Scientist: The target is small ribosomal subunit protein bS6 from Alphaproteobacteria: MSNYEHVIISRPDISSTQVEEMVKHLGEKLKPLGGKVVGTEYWGLKNLAYRIKKNRKAHYSMLQIEAPAAAIHEIERQHRINEDILRYMSIRVEEFPEGPSPIMAKREERRRRDESDRR

The starting binder is: QTEAERLKKLSDEAAKNGDYDKFAKYMKAYMEATGSYEAFDKVWKENPEGYYALAKKMVEDAQ

This is the structural model for those sequences.
């Protein structure tokens, strides 16, 4: 049982709602494999540094997963045949950092400040 | 390990200069050369803009 940061990039012509459903289904597939999703973040539709399968943009999603290595290998095998997924990676980490990633923490602080300023 | 030490030094210099693209390039190469993810764990807290650049480069370059 190990901790993984798992990042997926998805083709740009599916909706963010479809990406959210794909991430949810991934969590459901991990359960019978002995894994669980500890957290998820949607980073947005972003420019790629170079074209991947004729795309210049992709949806970026990050998942924090606790699972045996075999479960990670199985979901990666499934990703390889998923037409909506352009690329994916898994990085084993010793523990998950507390709180949201720096990207999401920055967004939340700015949104909260903007709401306050409107009042 | 000399290559790993060189890559770590280059990544540190890039971070000091605020060159997150070079930081991501050298840190990714460092982790590949050592097989160690301990550096990745530290980047989240120590270098937030570097974390995003590193994660983005790693997933784009995967496969």
């Amino acid at each position: 049982m190990s901790n993984y940061e798992h990042v997926i990039i998805s083709r740009p012509d599916i909706s963010s709602t479809q990406v959210e459903e794909m991430v949810k289904h991934l969590g459901e597939k991990l359960k019978p494999l002995g894994g669980k999703v500890v957290g998820t973040e949607y980073w947005g539709l972003k420019n790629l540094a170079y074209r991947i399968k004729k795309n210049r943009k992709a949806h970026y999603s990050m998942l924090q997963i606790e699972a045996p290595a075999a479960a990670i290998h199985e979901i990666e095998r499934q990703h390889r045949i998923n037409e909506d997924i352009l690329r994916y990676m898994s990085i084993r980490v010793e523990e998950f950092p507390e709180g949201p990633s720096p990207i999401m923490a920055k967004r939340e602080e700015r949104r909260r400040r903007d709401e306050s300023d409107r009042r | 390990q000399t290559e790993a030490e060189r890559l770590k030094k280059l990544s540190d210099e890039a971070a000091k200069n605020g060159d997150y693209d070079k930081f991501a390039k050298y840190m990714k190469a460092y982790m590949e050369a050592t097989g160690s993810y301990e550096a990745f764990d530290k980047v989240w807290k120590e270098n937030p803009e570097g974390y995003y650049a590193l994660a983005k480069k790693m997933v784009e370059d995967a496969q």

Colleague: Every structure and binding outcome here is computed, not measured.

Scientist: Binder K56 touches target N47 and Y60, M58 lies against target M89 and I91, and A62's backbone hydrogen-bonds to target R87. With K56N/M58Y/A62I, is binding tightened or loosened?

Colleague: Greatly loosened, by prediction. No reliable pose emerges, so no single swap can be blamed.

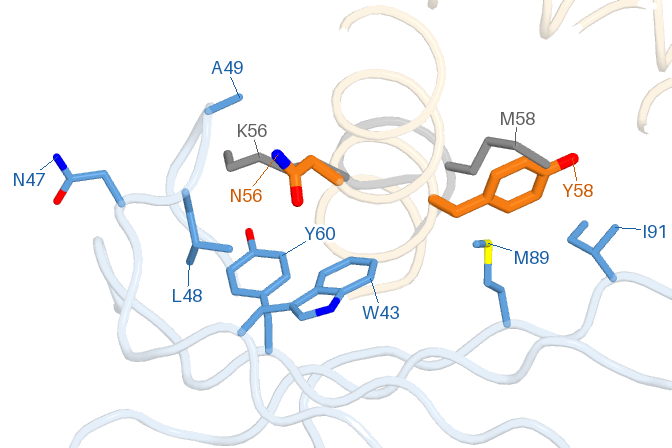
K56N/M58Y overlaid on the earlier pose near target N47, Y60 and M89, with old side chains gray, new ones orange and target residues blue. Throughout, dashed lines are the polar contacts of just the one model drawn; the text goes by what most predictions agree on, which may be fewer bonds.

Scientist: Is it correct that M58F alone, changing the side chain against target M89 and I91, outperforms the baseline?

Colleague: Incorrect; it is predicted to underperform. The ring keeps both partners, but binder F40 loses target E5 and V93. Flexible methionine may fit without disturbing its neighbors.

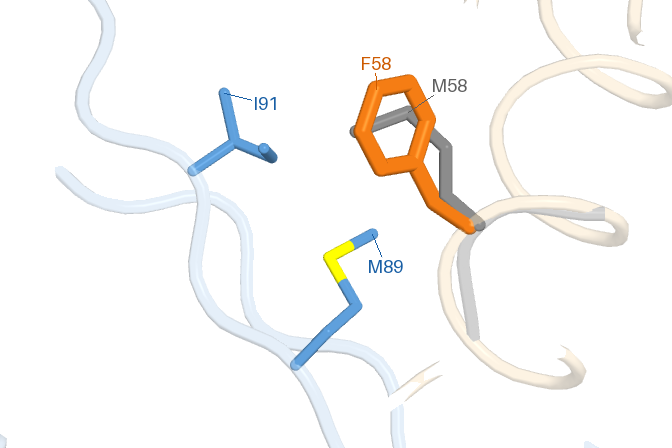
M58F beside target M89 and I91.

Scientist: Binder Y51 hydrogen-bonds to target E5 and, like A55, touches target W43; K56 meets target N47 and Y60. True or false: Y51W/A55G/K56R strengthens binding.

Colleague: False; predicted binding gets much weaker, with no dependable pose. Larger side chains may crowd the site, or glycine may loosen the helix.

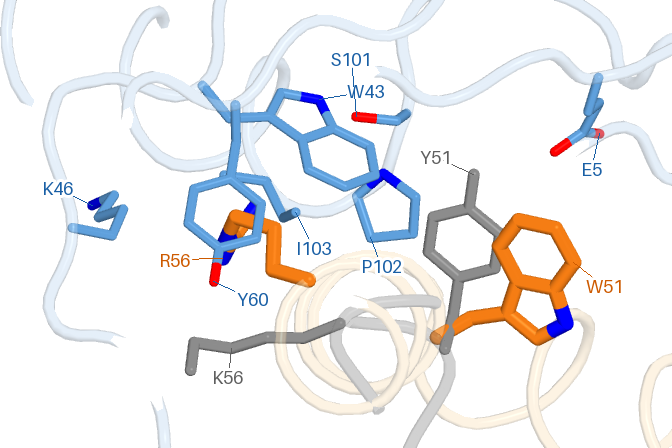
Y51W/K56R overlaid on the earlier pose near target E5, W43 and Y60.

Scientist: How would binding shift with F40Y/K45R/K56Q? Binder F40 touches target E5, I91 and V93, K45 has no steady partner, and K56 bonds to target N47's backbone.

Colleague: It would likely weaken, the model says. Binder Y40 adds a hydrogen bond to target E5, but Q56 loses the one to N47, which may cost more.

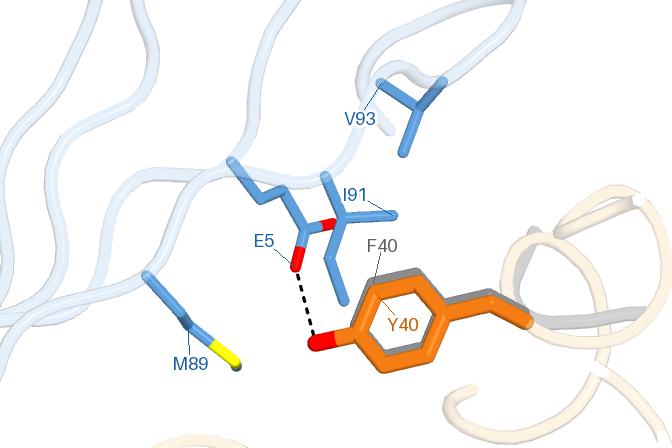
F40Y among target E5, I91 and V93.

Scientist: Binder A39 has no steady contact, F40 sits as before, and W44 rests against target E5, M62, P97 and P100 through P102. Does A39G/F40Y/W44R tighten or loosen binding?

Colleague: It tightens predicted binding and becomes the baseline. Binder Y40 hydrogen-bonds to target E5, while R44 forms salt bridges with target E5 and E41. A positive charge plausibly suits this acidic patch, though no swap is isolated.

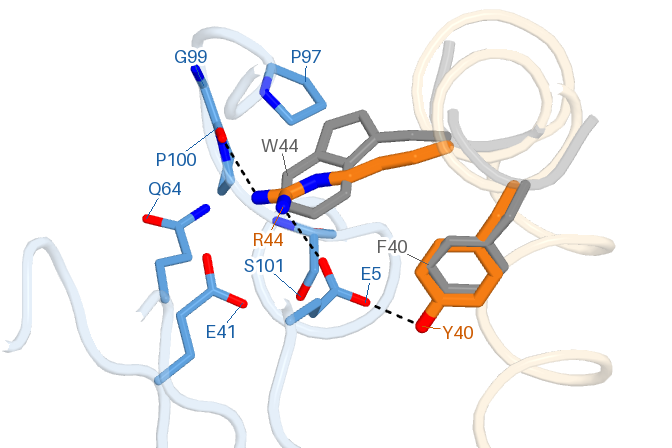
W44R/F40Y near target E5, E41 and P97.

Scientist: Binder Y52 leans on target W43 and I103. Is it correct that Y52I beats the new baseline?

Colleague: Incorrect; predicted performance is on par, so the baseline stands. Isoleucine keeps both contacts, suggesting the ring is dispensable.

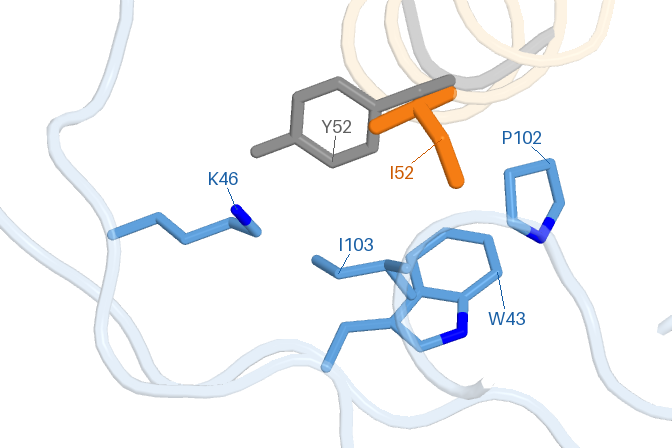
Y52I beside target W43 and I103.

Scientist: Binder Y51 bonds to target E5. V59 nestles among target V7, I9, Y60 and R87 through M89, and E60 hydrogen-bonds to target A49, Y50, Y60 and R87. True or false: Y51H/V59M/E60F strengthens binding.

Colleague: False; computed binding falls sharply, and the pose is uncertain. Phenylalanine cannot make glutamate's side-chain hydrogen bonds, which is one possible cause.

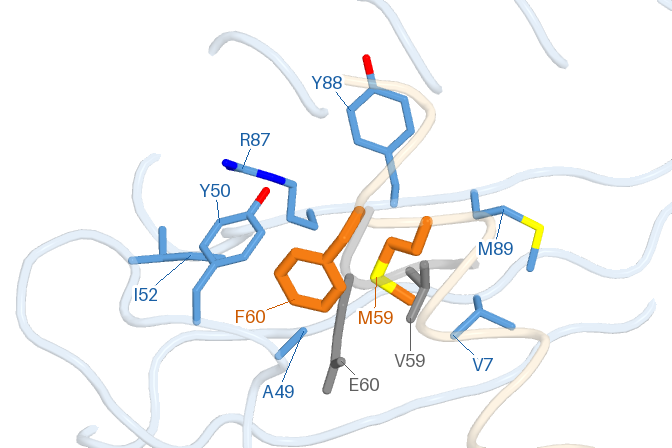
E60F/V59M near target V7, A49, Y50 and R87.

Scientist: Binder K56 still holds target N47's backbone and touches target Y60. How would K56L shift binding?

Colleague: It is expected to weaken. Leucine touches target W43, Y60 and I103 but drops the N47 bond, as glutamine does, and binder Y40 loses target E5. Lysine's reach and charged tip seem to matter.

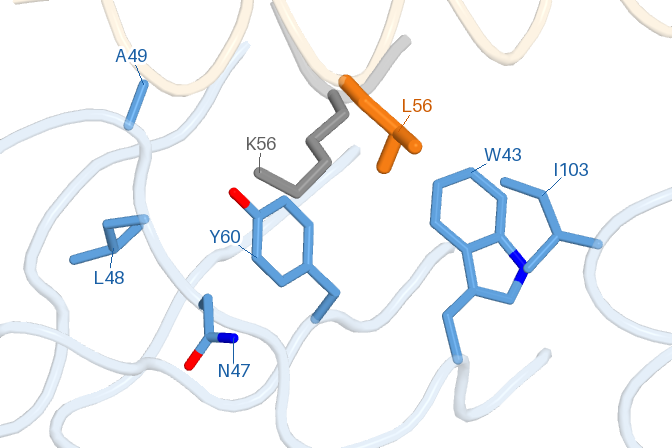
K56L among target W43, N47, Y60 and I103.

Scientist: Binder D61 hydrogen-bonds to target Y50, and A62's backbone to target R87. With D61E/A62E, is binding tightened or loosened?

Colleague: Much loosened, in the model. Binder E62 keeps its backbone bond and reaches target M89, but E61 only grazes Y50, and E60 loses its bond to target A49. The longer side chains may unsettle this network.

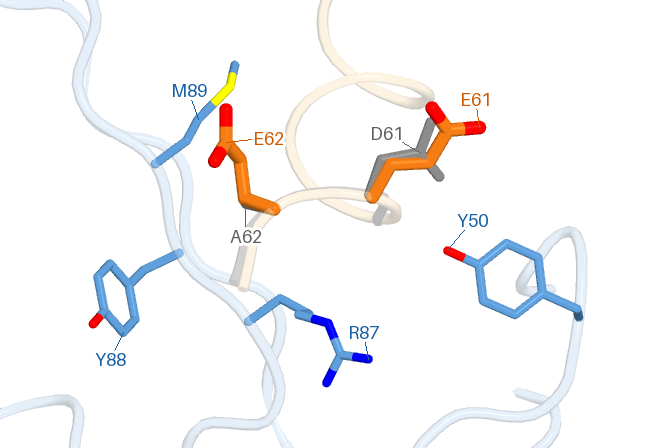
A62E/D61E near target Y50, R87 and M89.

Scientist: Binder D41 touches target V93 and bonds to target E94's backbone; Y52 meets target W43 and I103. Is it correct that D41L/Y52I outperforms the baseline?

Colleague: Correct, by prediction, and both swaps carry forward. Binder L41 lies against target V93 and P97, and I52 against target P102 and I103. Binder R44 trades its salt bridge with target E5 for a bond to target P100's backbone. Since Y52I alone is neutral, D41L probably drives the gain, replacing a charge near target acids with hydrophobic contact.

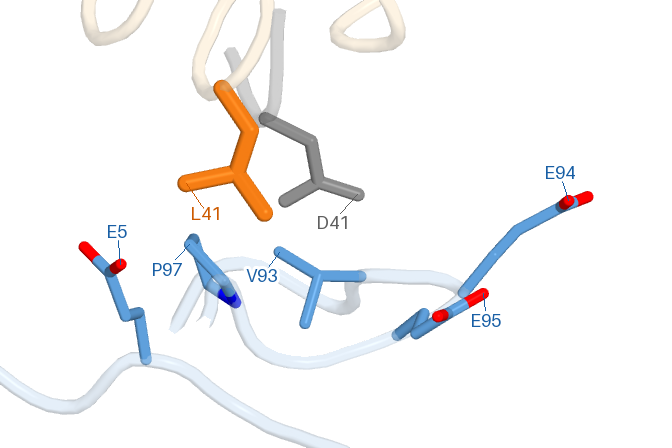
D41L beside target V93, E94 and P97.

Scientist: Binder R44 now bonds to the backbone of target G99 and P100, V59 fills the pocket around target V7 and I9, and A62 holds target R87. True or false: R44T/V59W/A62D strengthens binding.

Colleague: False; modelled binding is far weaker, with no trustworthy pose. Tryptophan may overfill the pocket, though the other swaps could contribute.

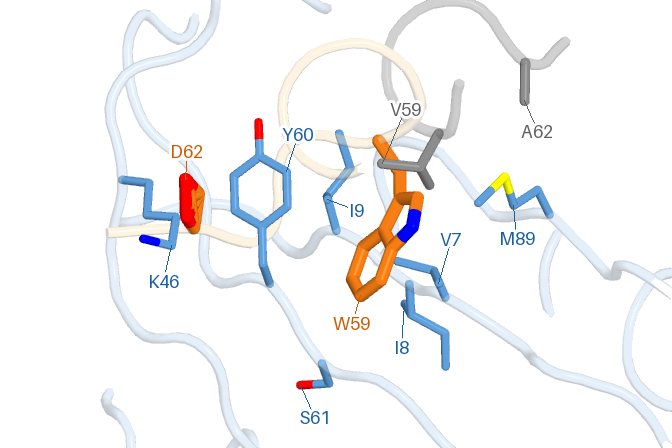
V59W/A62D overlaid on the earlier pose near target V7, I9 and M89.

Scientist: Binder M58 covers target M89 and I91, while E60 grips target L48 through Y50, Y60 and R87. How would M58Q/E60D shift binding?

Colleague: It is predicted to weaken greatly, and no clear pose forms. Glutamine may be too polar for that patch, or aspartate too short to reach its partners.

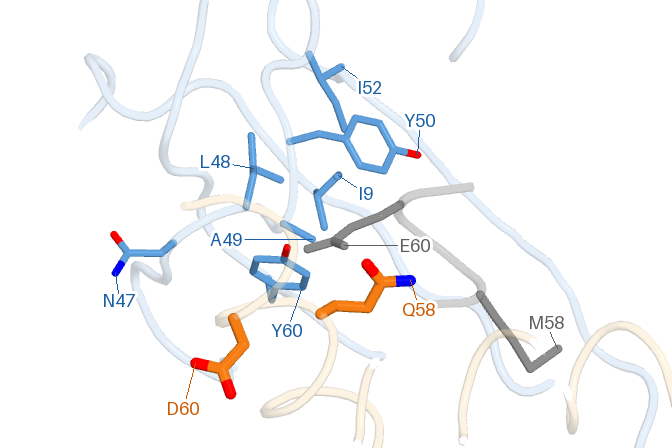
E60D/M58Q overlaid on the earlier pose near target L48, A49 and Y60.

Scientist: Binder L41 touches target V93 and P97, and V59 occupies its pocket. With L41R/V59A, is binding tighter or looser?

Colleague: Far looser, as computed. Binder R41 gains a salt bridge with target E95 but gives up leucine's contacts, and A59 no longer reaches target Y60, R87 or Y88. The lost packing probably outweighs the new charge pair.

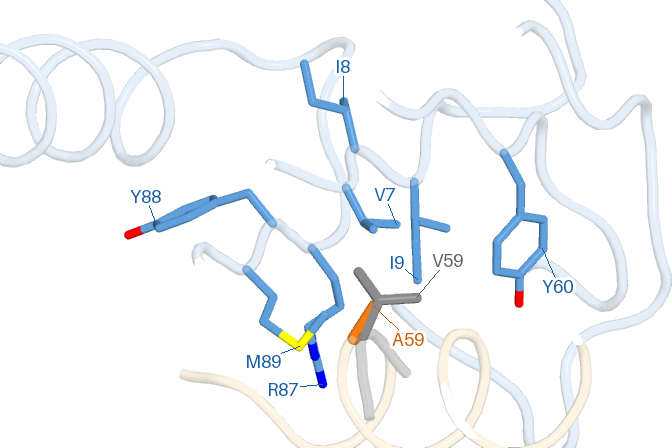
V59A among target V7, I9, Y60 and Y88.

Scientist: Binder Y51 hydrogen-bonds to target E5 and touches target P102. Is it correct that Y51L outperforms the baseline?

Colleague: Incorrect; it is predicted to fall far short. Leucine touches target P102 and I103, but the E5 bond goes, and binder R44 turns from target G99 and P100 toward E5. Removing tyrosine may reorganize this corner.

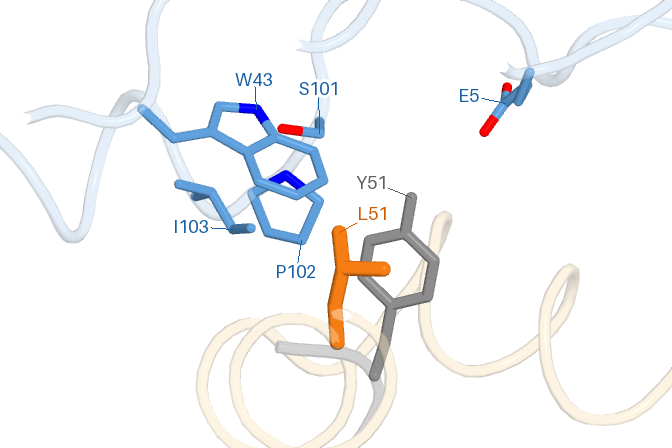
Y51L near target E5, P102 and I103.

Scientist: Binder Y40 bonds to target E5 and touches target I91, with V59 still by target V7 and I9. True or false: Y40F/V59I strengthens binding.

Colleague: False; predicted binding gets weaker. Binder F40 keeps only I91. I59 retains valine's partners, but neighboring E60 stops packing against target Y60. Either the missing hydroxyl or the added bulk could be responsible.

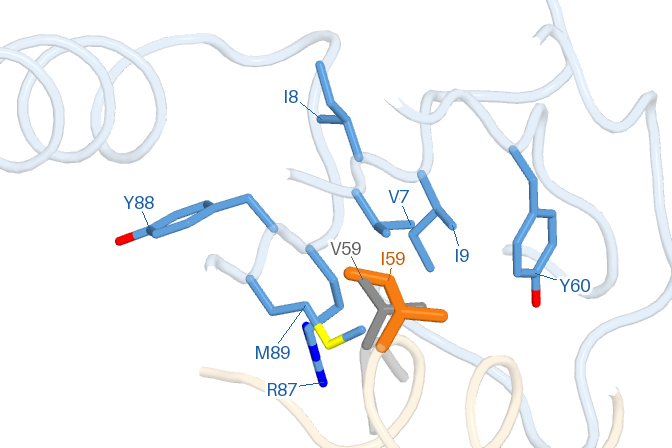
V59I among target V7, I9, Y60 and M89.

Scientist: How would binding shift with Y51F, at the binder tyrosine that meets target E5 and P102?

Colleague: It is expected to strengthen, and this becomes the baseline. F51 keeps P102, while neither it nor binder Y40 now hydrogen-bonds to E5. The contacts don't explain the gain, but given leucine's result, the ring seems to matter more than the hydroxyl.

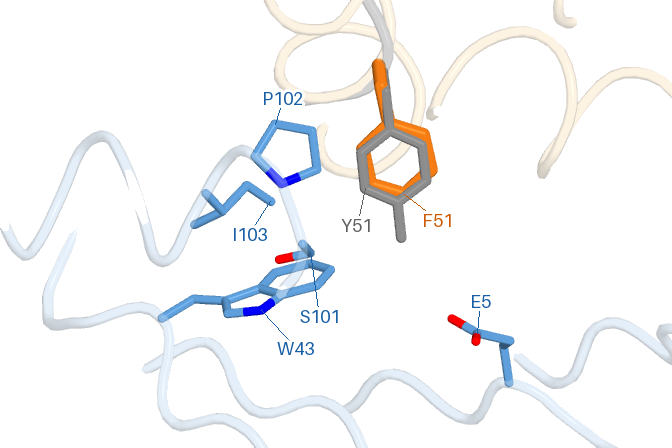
Y51F near target E5, W43 and P102.

Scientist: Binder F51 rests on target P102, V59 fills its pocket, and A62 bonds to target R87. With F51Y/V59A/A62E, is binding tightened or loosened?

Colleague: Greatly loosened, by prediction. Binder Y51 regains target E5 and E62 touches target M89, but A59 keeps only target V7 and I9. An underfilled pocket is plausible, though not isolated here.

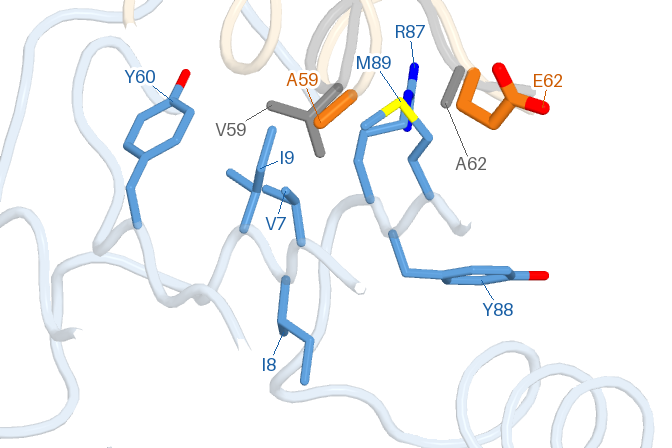
V59A/A62E near target V7, I9, R87 and M89.

Scientist: Which design comes out best overall?

Colleague: The one carrying A39G/F40Y/D41L/W44R/Y51F/Y52I, predicted to bind far better than the start: QTEAERLKKLSDEAAKNGDYDKFAKYMKAYMEATGSYEGYLKVRKENPEGFIALAKKMVEDAQ

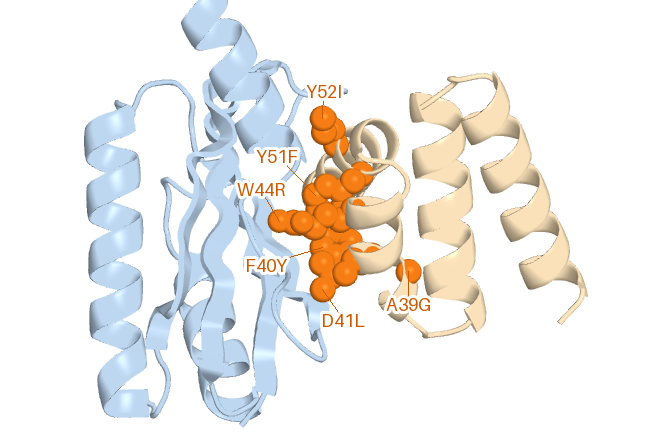
The final complex, with the target pale blue, the binder pale orange and side chains changed from the start as orange spheres.

Scientist: What does this target want from a binder?

Colleague: The predictions favor well-sized hydrophobic side chains on the target's strands: binder V59 in the pocket around target V7 and I9, M58 and Y40 over target M89 and I91, and L41 by target V93. Along the target's stretch from P97 to K106, they favor arginine at binder position 44 for backbone hydrogen bonds, phenylalanine at 51 and a hydrophobic residue such as isoleucine at 52. Binder K56, E60 and D61 supply hydrogen bonds to the target's loop from N47 to Y50.

They disfavor phenylalanine at binder position 58 and leucine at 51 or 56. Resizing V59 or altering positions 60 through 62 also looks costly, although that evidence comes only from combined swaps.